Researcher: The target is an OmpA family protein from an Actinomycetes bacterium: MSSVLIKQIKRTVRFAPLSAQLDAESTQILASAAKLVPKLATQVKVRAVGYVQPSALHGNDISLSTKRAHVVVAALRDKGIEGTYSVSGRELAAQRGAEARRVDITISFTATG

The starting antibody Fv is: VH: DVQLKQSGPGLVQPSQSLSITCTVSGFSLTDYAVHWVRQSPGKGLEWLGVILYDGDKRYNAAFISRLTISKDNSKSQVFFKMNSLQANDTGIYYCGRAGPGFEMDYWGQGTSVTVSS VL: DIQMTQTTSSLSASLGDRVTISCRASQDVFDELNWYQQKPDGTVKLLIYYNNDLHSGVPSRFSGSGSGTDYSLTISNLEQEDIATYFCQQTESLPYTFGGGTKLEIK

Predicted structure:
């Protein structure tokens, strides 16, 4: 019997202040991550968690963190990653600056070992 | 060289207030959030609250009525104050620096607190 | 609140053993799961964050695994310095709750 392995690919992409636009570095990170998912992979799950640097308009903060996560998911779909996607945005960040303006991505899948 | 050093009294009378100062070095309080947790014999580790780099705060709902977290960025100090202590508040209180996912990546040495009945 | 359960409160093992400590969440925590080591003197260190990412300076014999509600910490090739209590913690949602701990002893 062939063995079945669950694999995870974890990546982070970062954003300029008040922006949900992917830059060239982020696009390359997502392309590289997508290439690591085998064509025969099954049970592909993608989780994207967006973050935001807090602002005076907190309602806009959660909307921006969620929009960042959606932009990342859309980019991964465009690179052919088919599977179950989950997106969330957080209203808090633990660290100021680029760490507060990010999306954390986990791609999980089953591959024959 | 990241350090969090804690001060404060070890013995507290019932219904009195607990104050602990967490003095940090190797990082700026304007860049990092700081958590407070405690460890008690009856309940193990409990998350109490966090103060964010911009001064915003989040508290565990069970403690919000008697807990105040504040800081002085220029002195690299975070302040913990909890009112109306009772015997079941006995335990070890820790501050800790928040990593990017809110993990406590560096912990203070702990402040042992005994509330005598 | 998300409840974190470590059903094994204490565990004995021999030097060189492979030890697995389990942690269960009351709902999906989406890999927002951390592991801490508390030495007998009370010092606490982060071992693993985000399920399976090794904190700086932590030996590679420590690893994390799991997903959803079920997570594990594995210590391979157990050493004397690994005598400690191990706690899991979720950071998916406030309040960021901890498991009850698993005390590891060397036979």

How does it sit?

Modeller: The heavy chain (HC) grips the target's Glu91–Arg96 loop. The light chain (LC) meets strands carrying Gln8, Lys10, Arg47 and Arg90. Numbering is sequential along each chain, and residues without HC or LC belong to the target. Every structure and outcome here is predicted, and none is measured.

Researcher: HC Phe102 in CDR-H3 packs against Leu92, Ala93 and Ala94. LC Tyr50 in CDR-L2 hydrogen-bonds to Lys10 and Thr106. Is HC p.Phe102Ile + LC p.Tyr50Lys worth it?

Modeller: Probably not; binding is predicted to fall sharply. No reliable pose emerges. Losing the phenyl ring or placing a positive charge beside Lys10 could each be responsible.

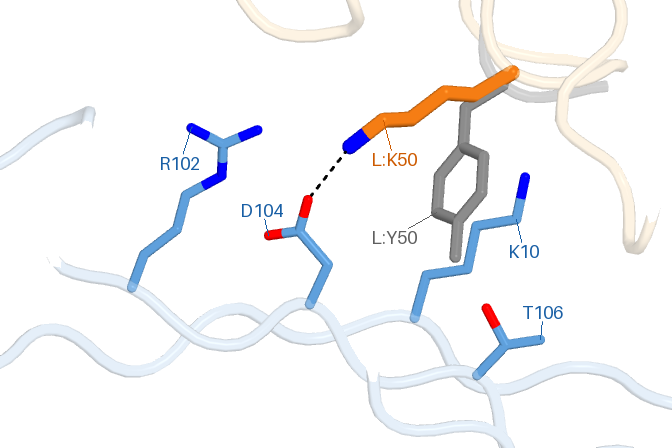
LC p.Tyr50Lys near Lys10, Arg102, Asp104 and Thr106, with the old side chain gray, the new one orange and target residues blue. Here and below, any dashes link polar atoms that lie close in one sampled model; a bond that most other predictions lack is treated as absent in the text.

Researcher: HC Pro100 in CDR-H3 rests on Gln95, its backbone bonding to Arg102. LC Phe30 in CDR-L1 lies against Arg47. Is HC p.Pro100Ser + LC p.Phe30Thr likely to harm binding?

Modeller: Yes, it is predicted to be harmful. The threonine adds hydrogen bonds to Arg47, but Gln95 packing goes, as do two LC backbone bonds to Arg90. Neither mutation can be blamed individually.

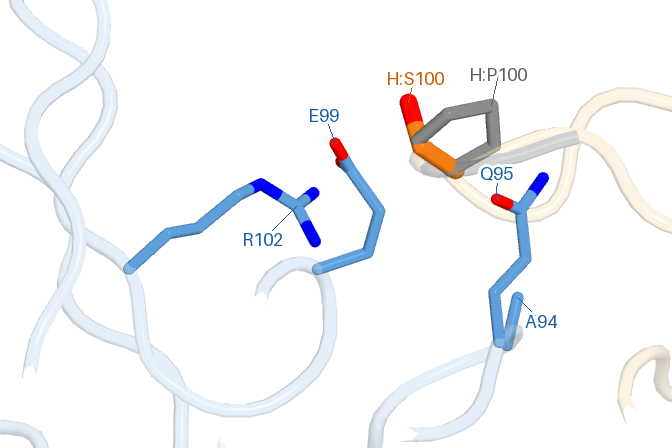
HC p.Pro100Ser near Ala94, Gln95, Glu99 and Arg102.

Researcher: HC Ala33 in CDR-H1 packs on Ala94, and their backbones hydrogen-bond. Should HC p.Ala33Gly go into affinity maturation?

Modeller: No; it seems to undermine predicted binding severely, leaving the pose uncertain. The methyl group probably both fills space and steadies that backbone pairing.

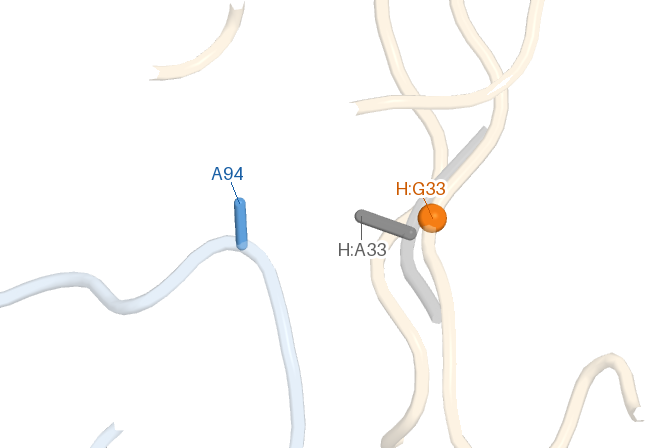
HC p.Ala33Gly beside Ala94.

Researcher: HC Gly99 in CDR-H3 only grazes Ala94 and Gln95. Is HC p.Gly99Gln deleterious?

Modeller: Yes, strongly so in the prediction, with no dependable placement. There may be no room for a side chain, or the loop may need glycine's backbone freedom.

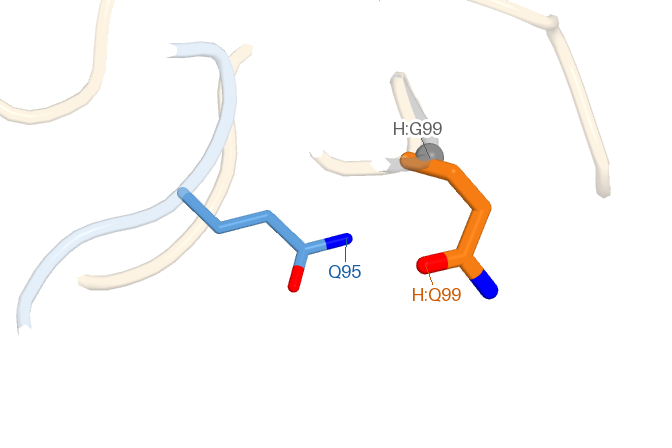
HC p.Gly99Gln near Gln95, overlaid on the working design's pose.

Researcher: Back to LC Tyr50, which contacts Lys10 and Thr106. How would LC p.Tyr50His change engagement?

Modeller: It is predicted to strengthen engagement. Histidine gives up Thr106 but adds a hydrogen bond to Lys10, and LC Asp53 now packs there too, though LC Glu92 loses its backbone bond to Arg90. A compact, mostly neutral ring may suit the lysine better. This becomes the working design.

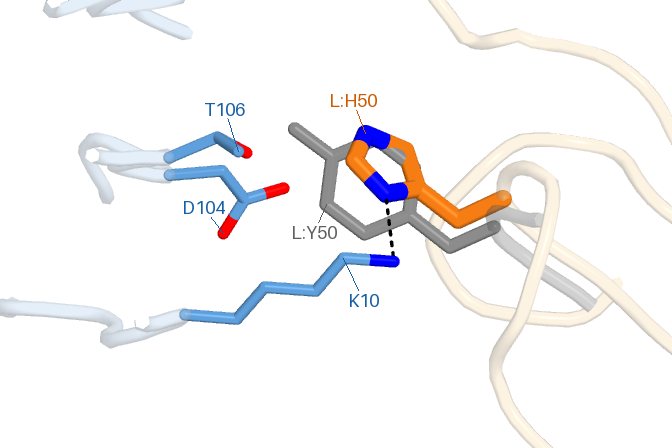
LC p.Tyr50His near Lys10, Asp104 and Thr106.

Researcher: With HC Gly99 still skimming Ala94 and Gln95, is the HC p.Gly99Pro variant a weaker or stronger partner?

Modeller: Much weaker, the prediction suggests, and no convincing pose forms. Proline adds bulk and restricts the backbone, so either explanation for glycine still fits.

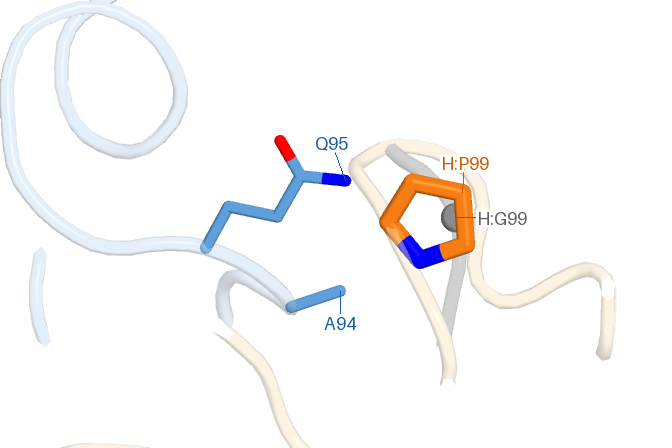
HC p.Gly99Pro near Ala94 and Gln95, overlaid on the working design's pose.

Researcher: HC Asp56 in CDR-H2 just brushes Pro54. Is HC p.Asp56Gln worth it?

Modeller: Probably, yes; a gain in binding is predicted. Glutamine removes a charge but only brushes Pro54 and Ser55, so the contacts don't explain the gain. It joins the working design.

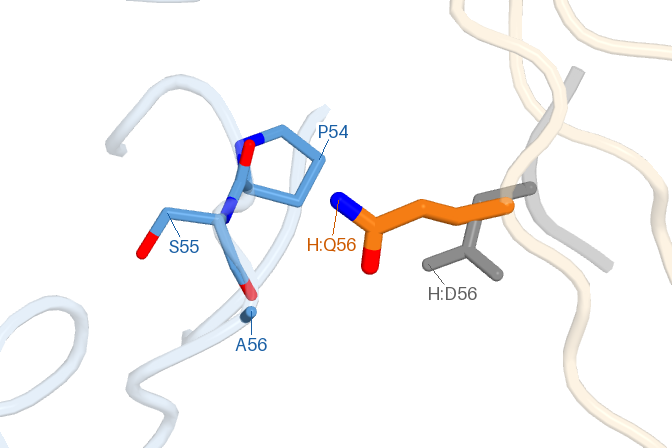
HC p.Asp56Gln near Pro54, Ser55 and Ala56.

Researcher: HC Arg58 in CDR-H2 forms a salt bridge with Glu91. Is HC p.Arg58Tyr likely to be harmful?

Modeller: Yes, very harmful to predicted binding. Tyrosine packs against Leu92, which apparently cannot replace the charge pair.

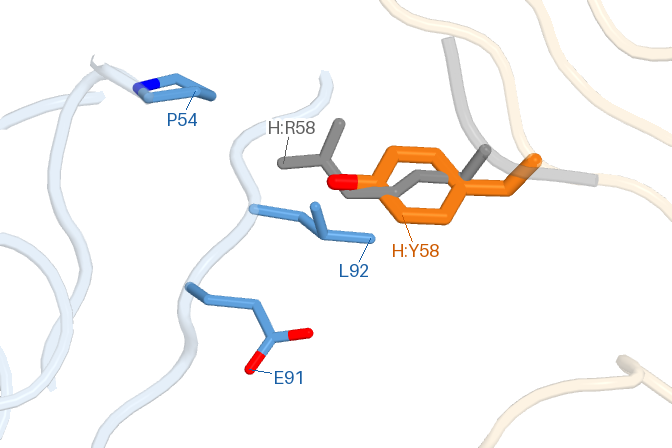
HC p.Arg58Tyr near Pro54, Glu91 and Leu92.

Researcher: HC Asp54 in CDR-H2 lightly touches Pro54, as HC Gly99 does Ala94 and Gln95. Should HC p.Asp54Gly + p.Gly99Asn go into affinity maturation?

Modeller: No; predicted binding seems badly undermined, with no trustworthy pose. Earlier variants make the HC Gly99 replacement the suspect, but this pair doesn't isolate it.

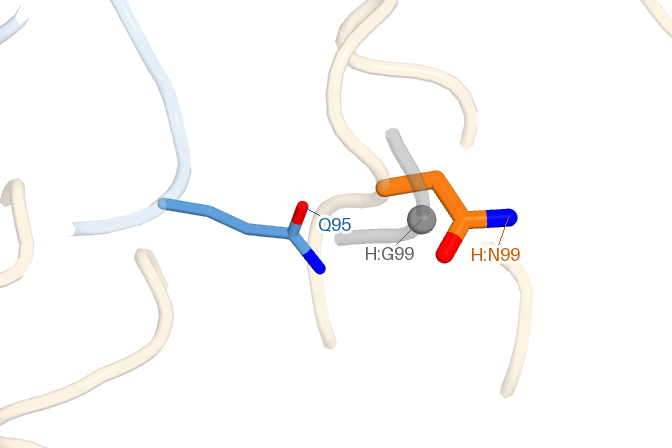
HC p.Gly99Asn near Gln95.

Researcher: The backbone of HC Ala98 in CDR-H3 hydrogen-bonds to Gln95. Is HC p.Ala98Val deleterious?

Modeller: Yes, highly deleterious as modelled. Valine packs on Ala94 but loses that bond. HC Pro100 stops packing on Gln95, and Arg90 gains packing from HC Phe102 while losing its salt bridge to LC Glu92. The branched side chain probably shifts the loop.

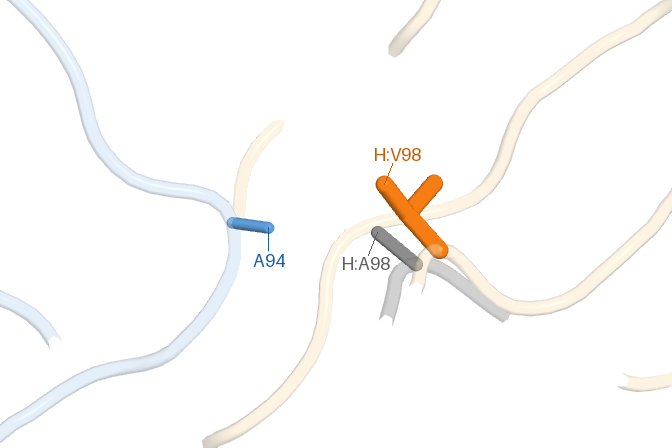
HC p.Ala98Val beside Ala94.

Researcher: HC Phe102 covers Leu92, Ala93 and Ala94. How would HC p.Phe102Thr change engagement?

Modeller: It greatly weakens predicted engagement, and the pose becomes unreliable. This nonpolar patch seems to need a broad ring, which would also fit the isoleucine variant.

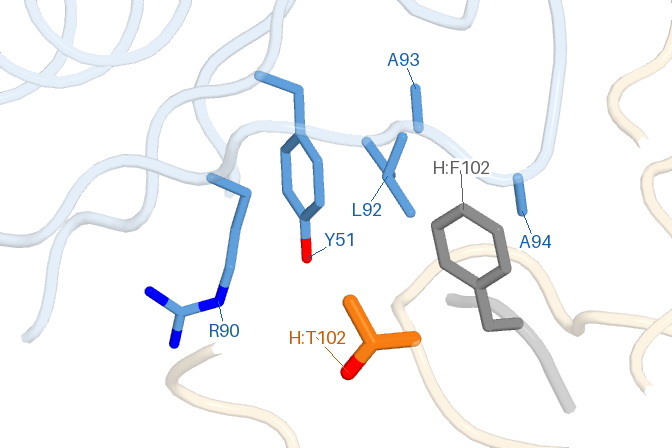
HC p.Phe102Thr near Tyr51, Arg90, Leu92, Ala93 and Ala94.

Researcher: LC Asn52 in CDR-L2 hydrogen-bonds to Gln8 and Lys10. LC Glu92 in CDR-L3 forms salt bridges with Arg47 and Arg90. Is LC p.Asn52Asp + p.Glu92Gly a weaker or stronger partner?

Modeller: Far weaker, it appears from the prediction. The aspartate pairs with Lys10 but drops Gln8, and the glycine makes only a backbone bond to Arg90. LC Asp28 picks up Arg47, yet HC contacts with Gln53, Glu91 and Gln95 disappear. Losing the glutamate may unseat the Fv, though either mutation could contribute.

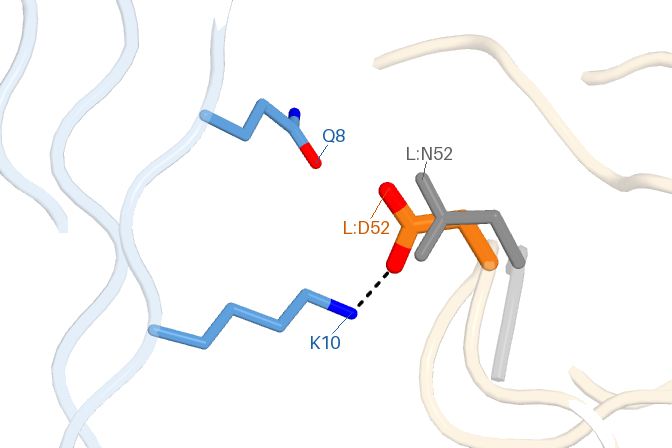
LC p.Asn52Asp near Gln8 and Lys10.

Researcher: HC Pro100 still contacts Gln95 and Arg102. Is HC p.Pro100Gln worth it?

Modeller: Probably not; binding is predicted to fall. Glutamine keeps the Arg102 bond and adds one to Glu99, but Gln95 loses both the proline packing and its bond to HC Ala98. Proline may hold CDR-H3 in shape.

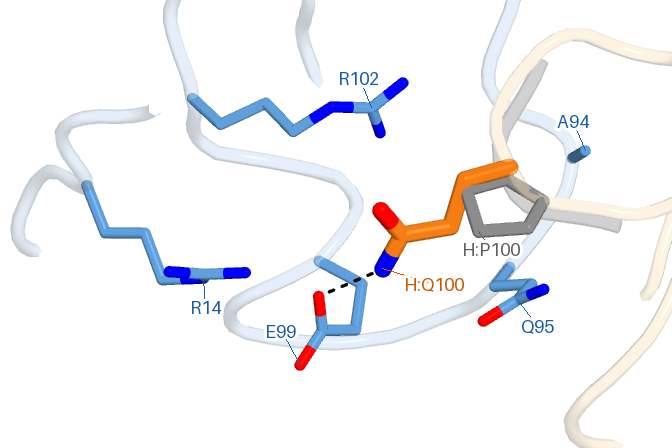
HC p.Pro100Gln near Arg14, Ala94, Gln95, Glu99 and Arg102.

Researcher: At that same proline, by Gln95 and Arg102, is HC p.Pro100Asp likely to be harmful?

Modeller: Yes, severely harmful in the prediction, with no credible pose. Besides losing the ring, aspartate may be repelled by Glu99.

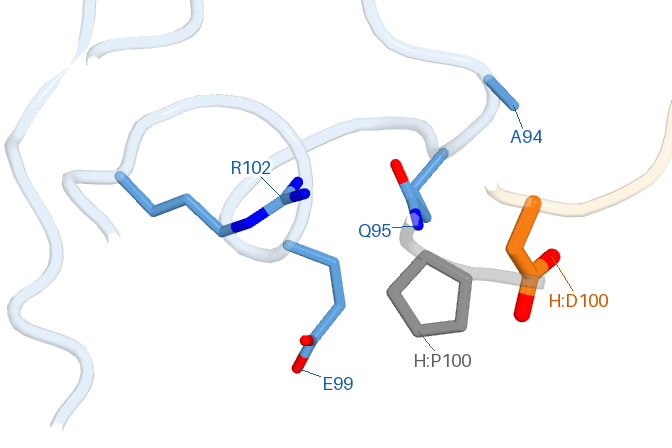
HC p.Pro100Asp near Ala94, Gln95, Glu99 and Arg102.

Researcher: HC Asp54 grazes Pro54, while HC Gly101 in CDR-H3 makes faint contact with Tyr51, Arg90 and Arg102. Should HC p.Asp54Glu + p.Gly101Lys go into affinity maturation?

Modeller: Yes; it seems to boost predicted binding. The glutamate hydrogen-bonds to Gln53, and the lysine bonds to Tyr51 and forms a salt bridge with Asp104. Their longer reach apparently outweighs the like charge of nearby Arg102, lost Gln95 packing by HC Pro100 and a lost LC Thr91 bond to Arg90. Credit can't be divided, and both enter the working design.

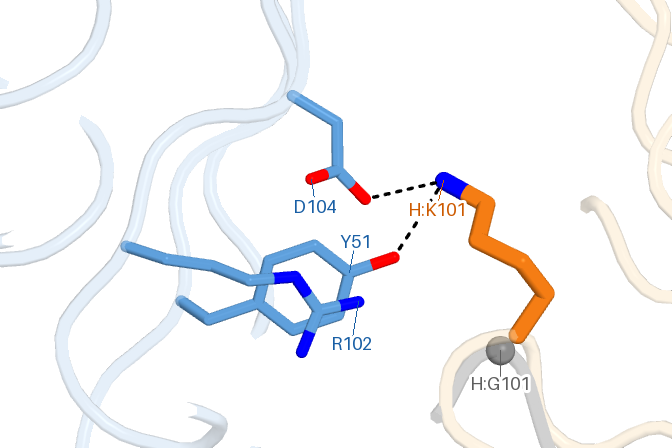
HC p.Gly101Lys near Tyr51, Arg102 and Asp104.

Researcher: LC Phe30 lies against Arg47. Is LC p.Phe30Tyr deleterious?

Modeller: No, it is predicted to be neutral. Tyrosine packs there too, its hydroxyl apparently adding nothing. The working design keeps phenylalanine.

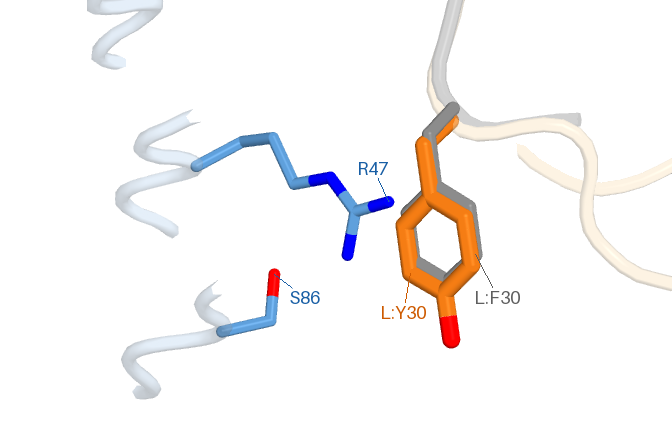
LC p.Phe30Tyr near Arg47 and Ser86.

Researcher: Which design is best overall?

Modeller: The one carrying HC p.Asp54Glu + p.Asp56Gln + p.Gly101Lys + LC p.Tyr50His. It is predicted to bind far better than the start, with a confidently modelled interface: VH: DVQLKQSGPGLVQPSQSLSITCTVSGFSLTDYAVHWVRQSPGKGLEWLGVILYEGQKRYNAAFISRLTISKDNSKSQVFFKMNSLQANDTGIYYCGRAGPKFEMDYWGQGTSVTVSS VL: DIQMTQTTSSLSASLGDRVTISCRASQDVFDELNWYQQKPDGTVKLLIYHNNDLHSGVPSRFSGSGSGTDYSLTISNLEQEDIATYFCQQTESLPYTFGGGTKLEIK

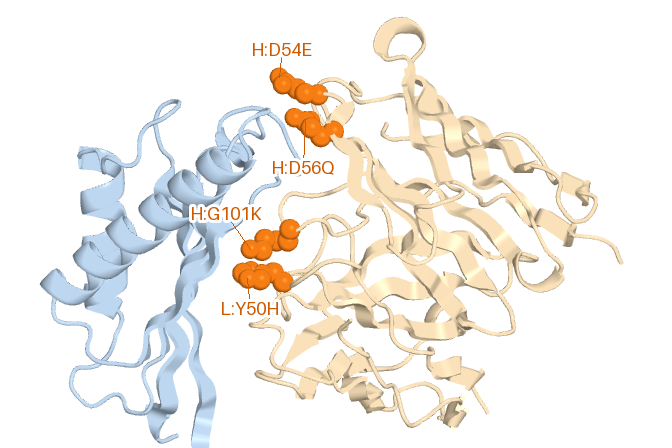
The final complex, with the target pale blue, the binder pale orange and side chains that differ from the start as orange spheres.

Researcher: What does this target want from a binder?

Modeller: The predictions favor a close fit around its Glu91–Arg96 loop: small HC Ala33 and Ala98, side-chain-free HC Gly99, rigid HC Pro100 and aromatic HC Phe102. Around that core, they favor complementary charges, with HC Arg58 facing Glu91 and probably LC Glu92 facing Arg47 and Arg90.

At the edges, they favor LC His50 against Lys10, neutral HC Gln56, and the long polar pair HC Glu54 and Lys101 reaching Gln53 and Asp104. Either phenylalanine or tyrosine serves at LC position 30. They argue against adding bulk at HC positions 98 and 99, trimming HC Ala33 or Phe102, replacing HC Pro100, or trading the Glu91 salt bridge for packing.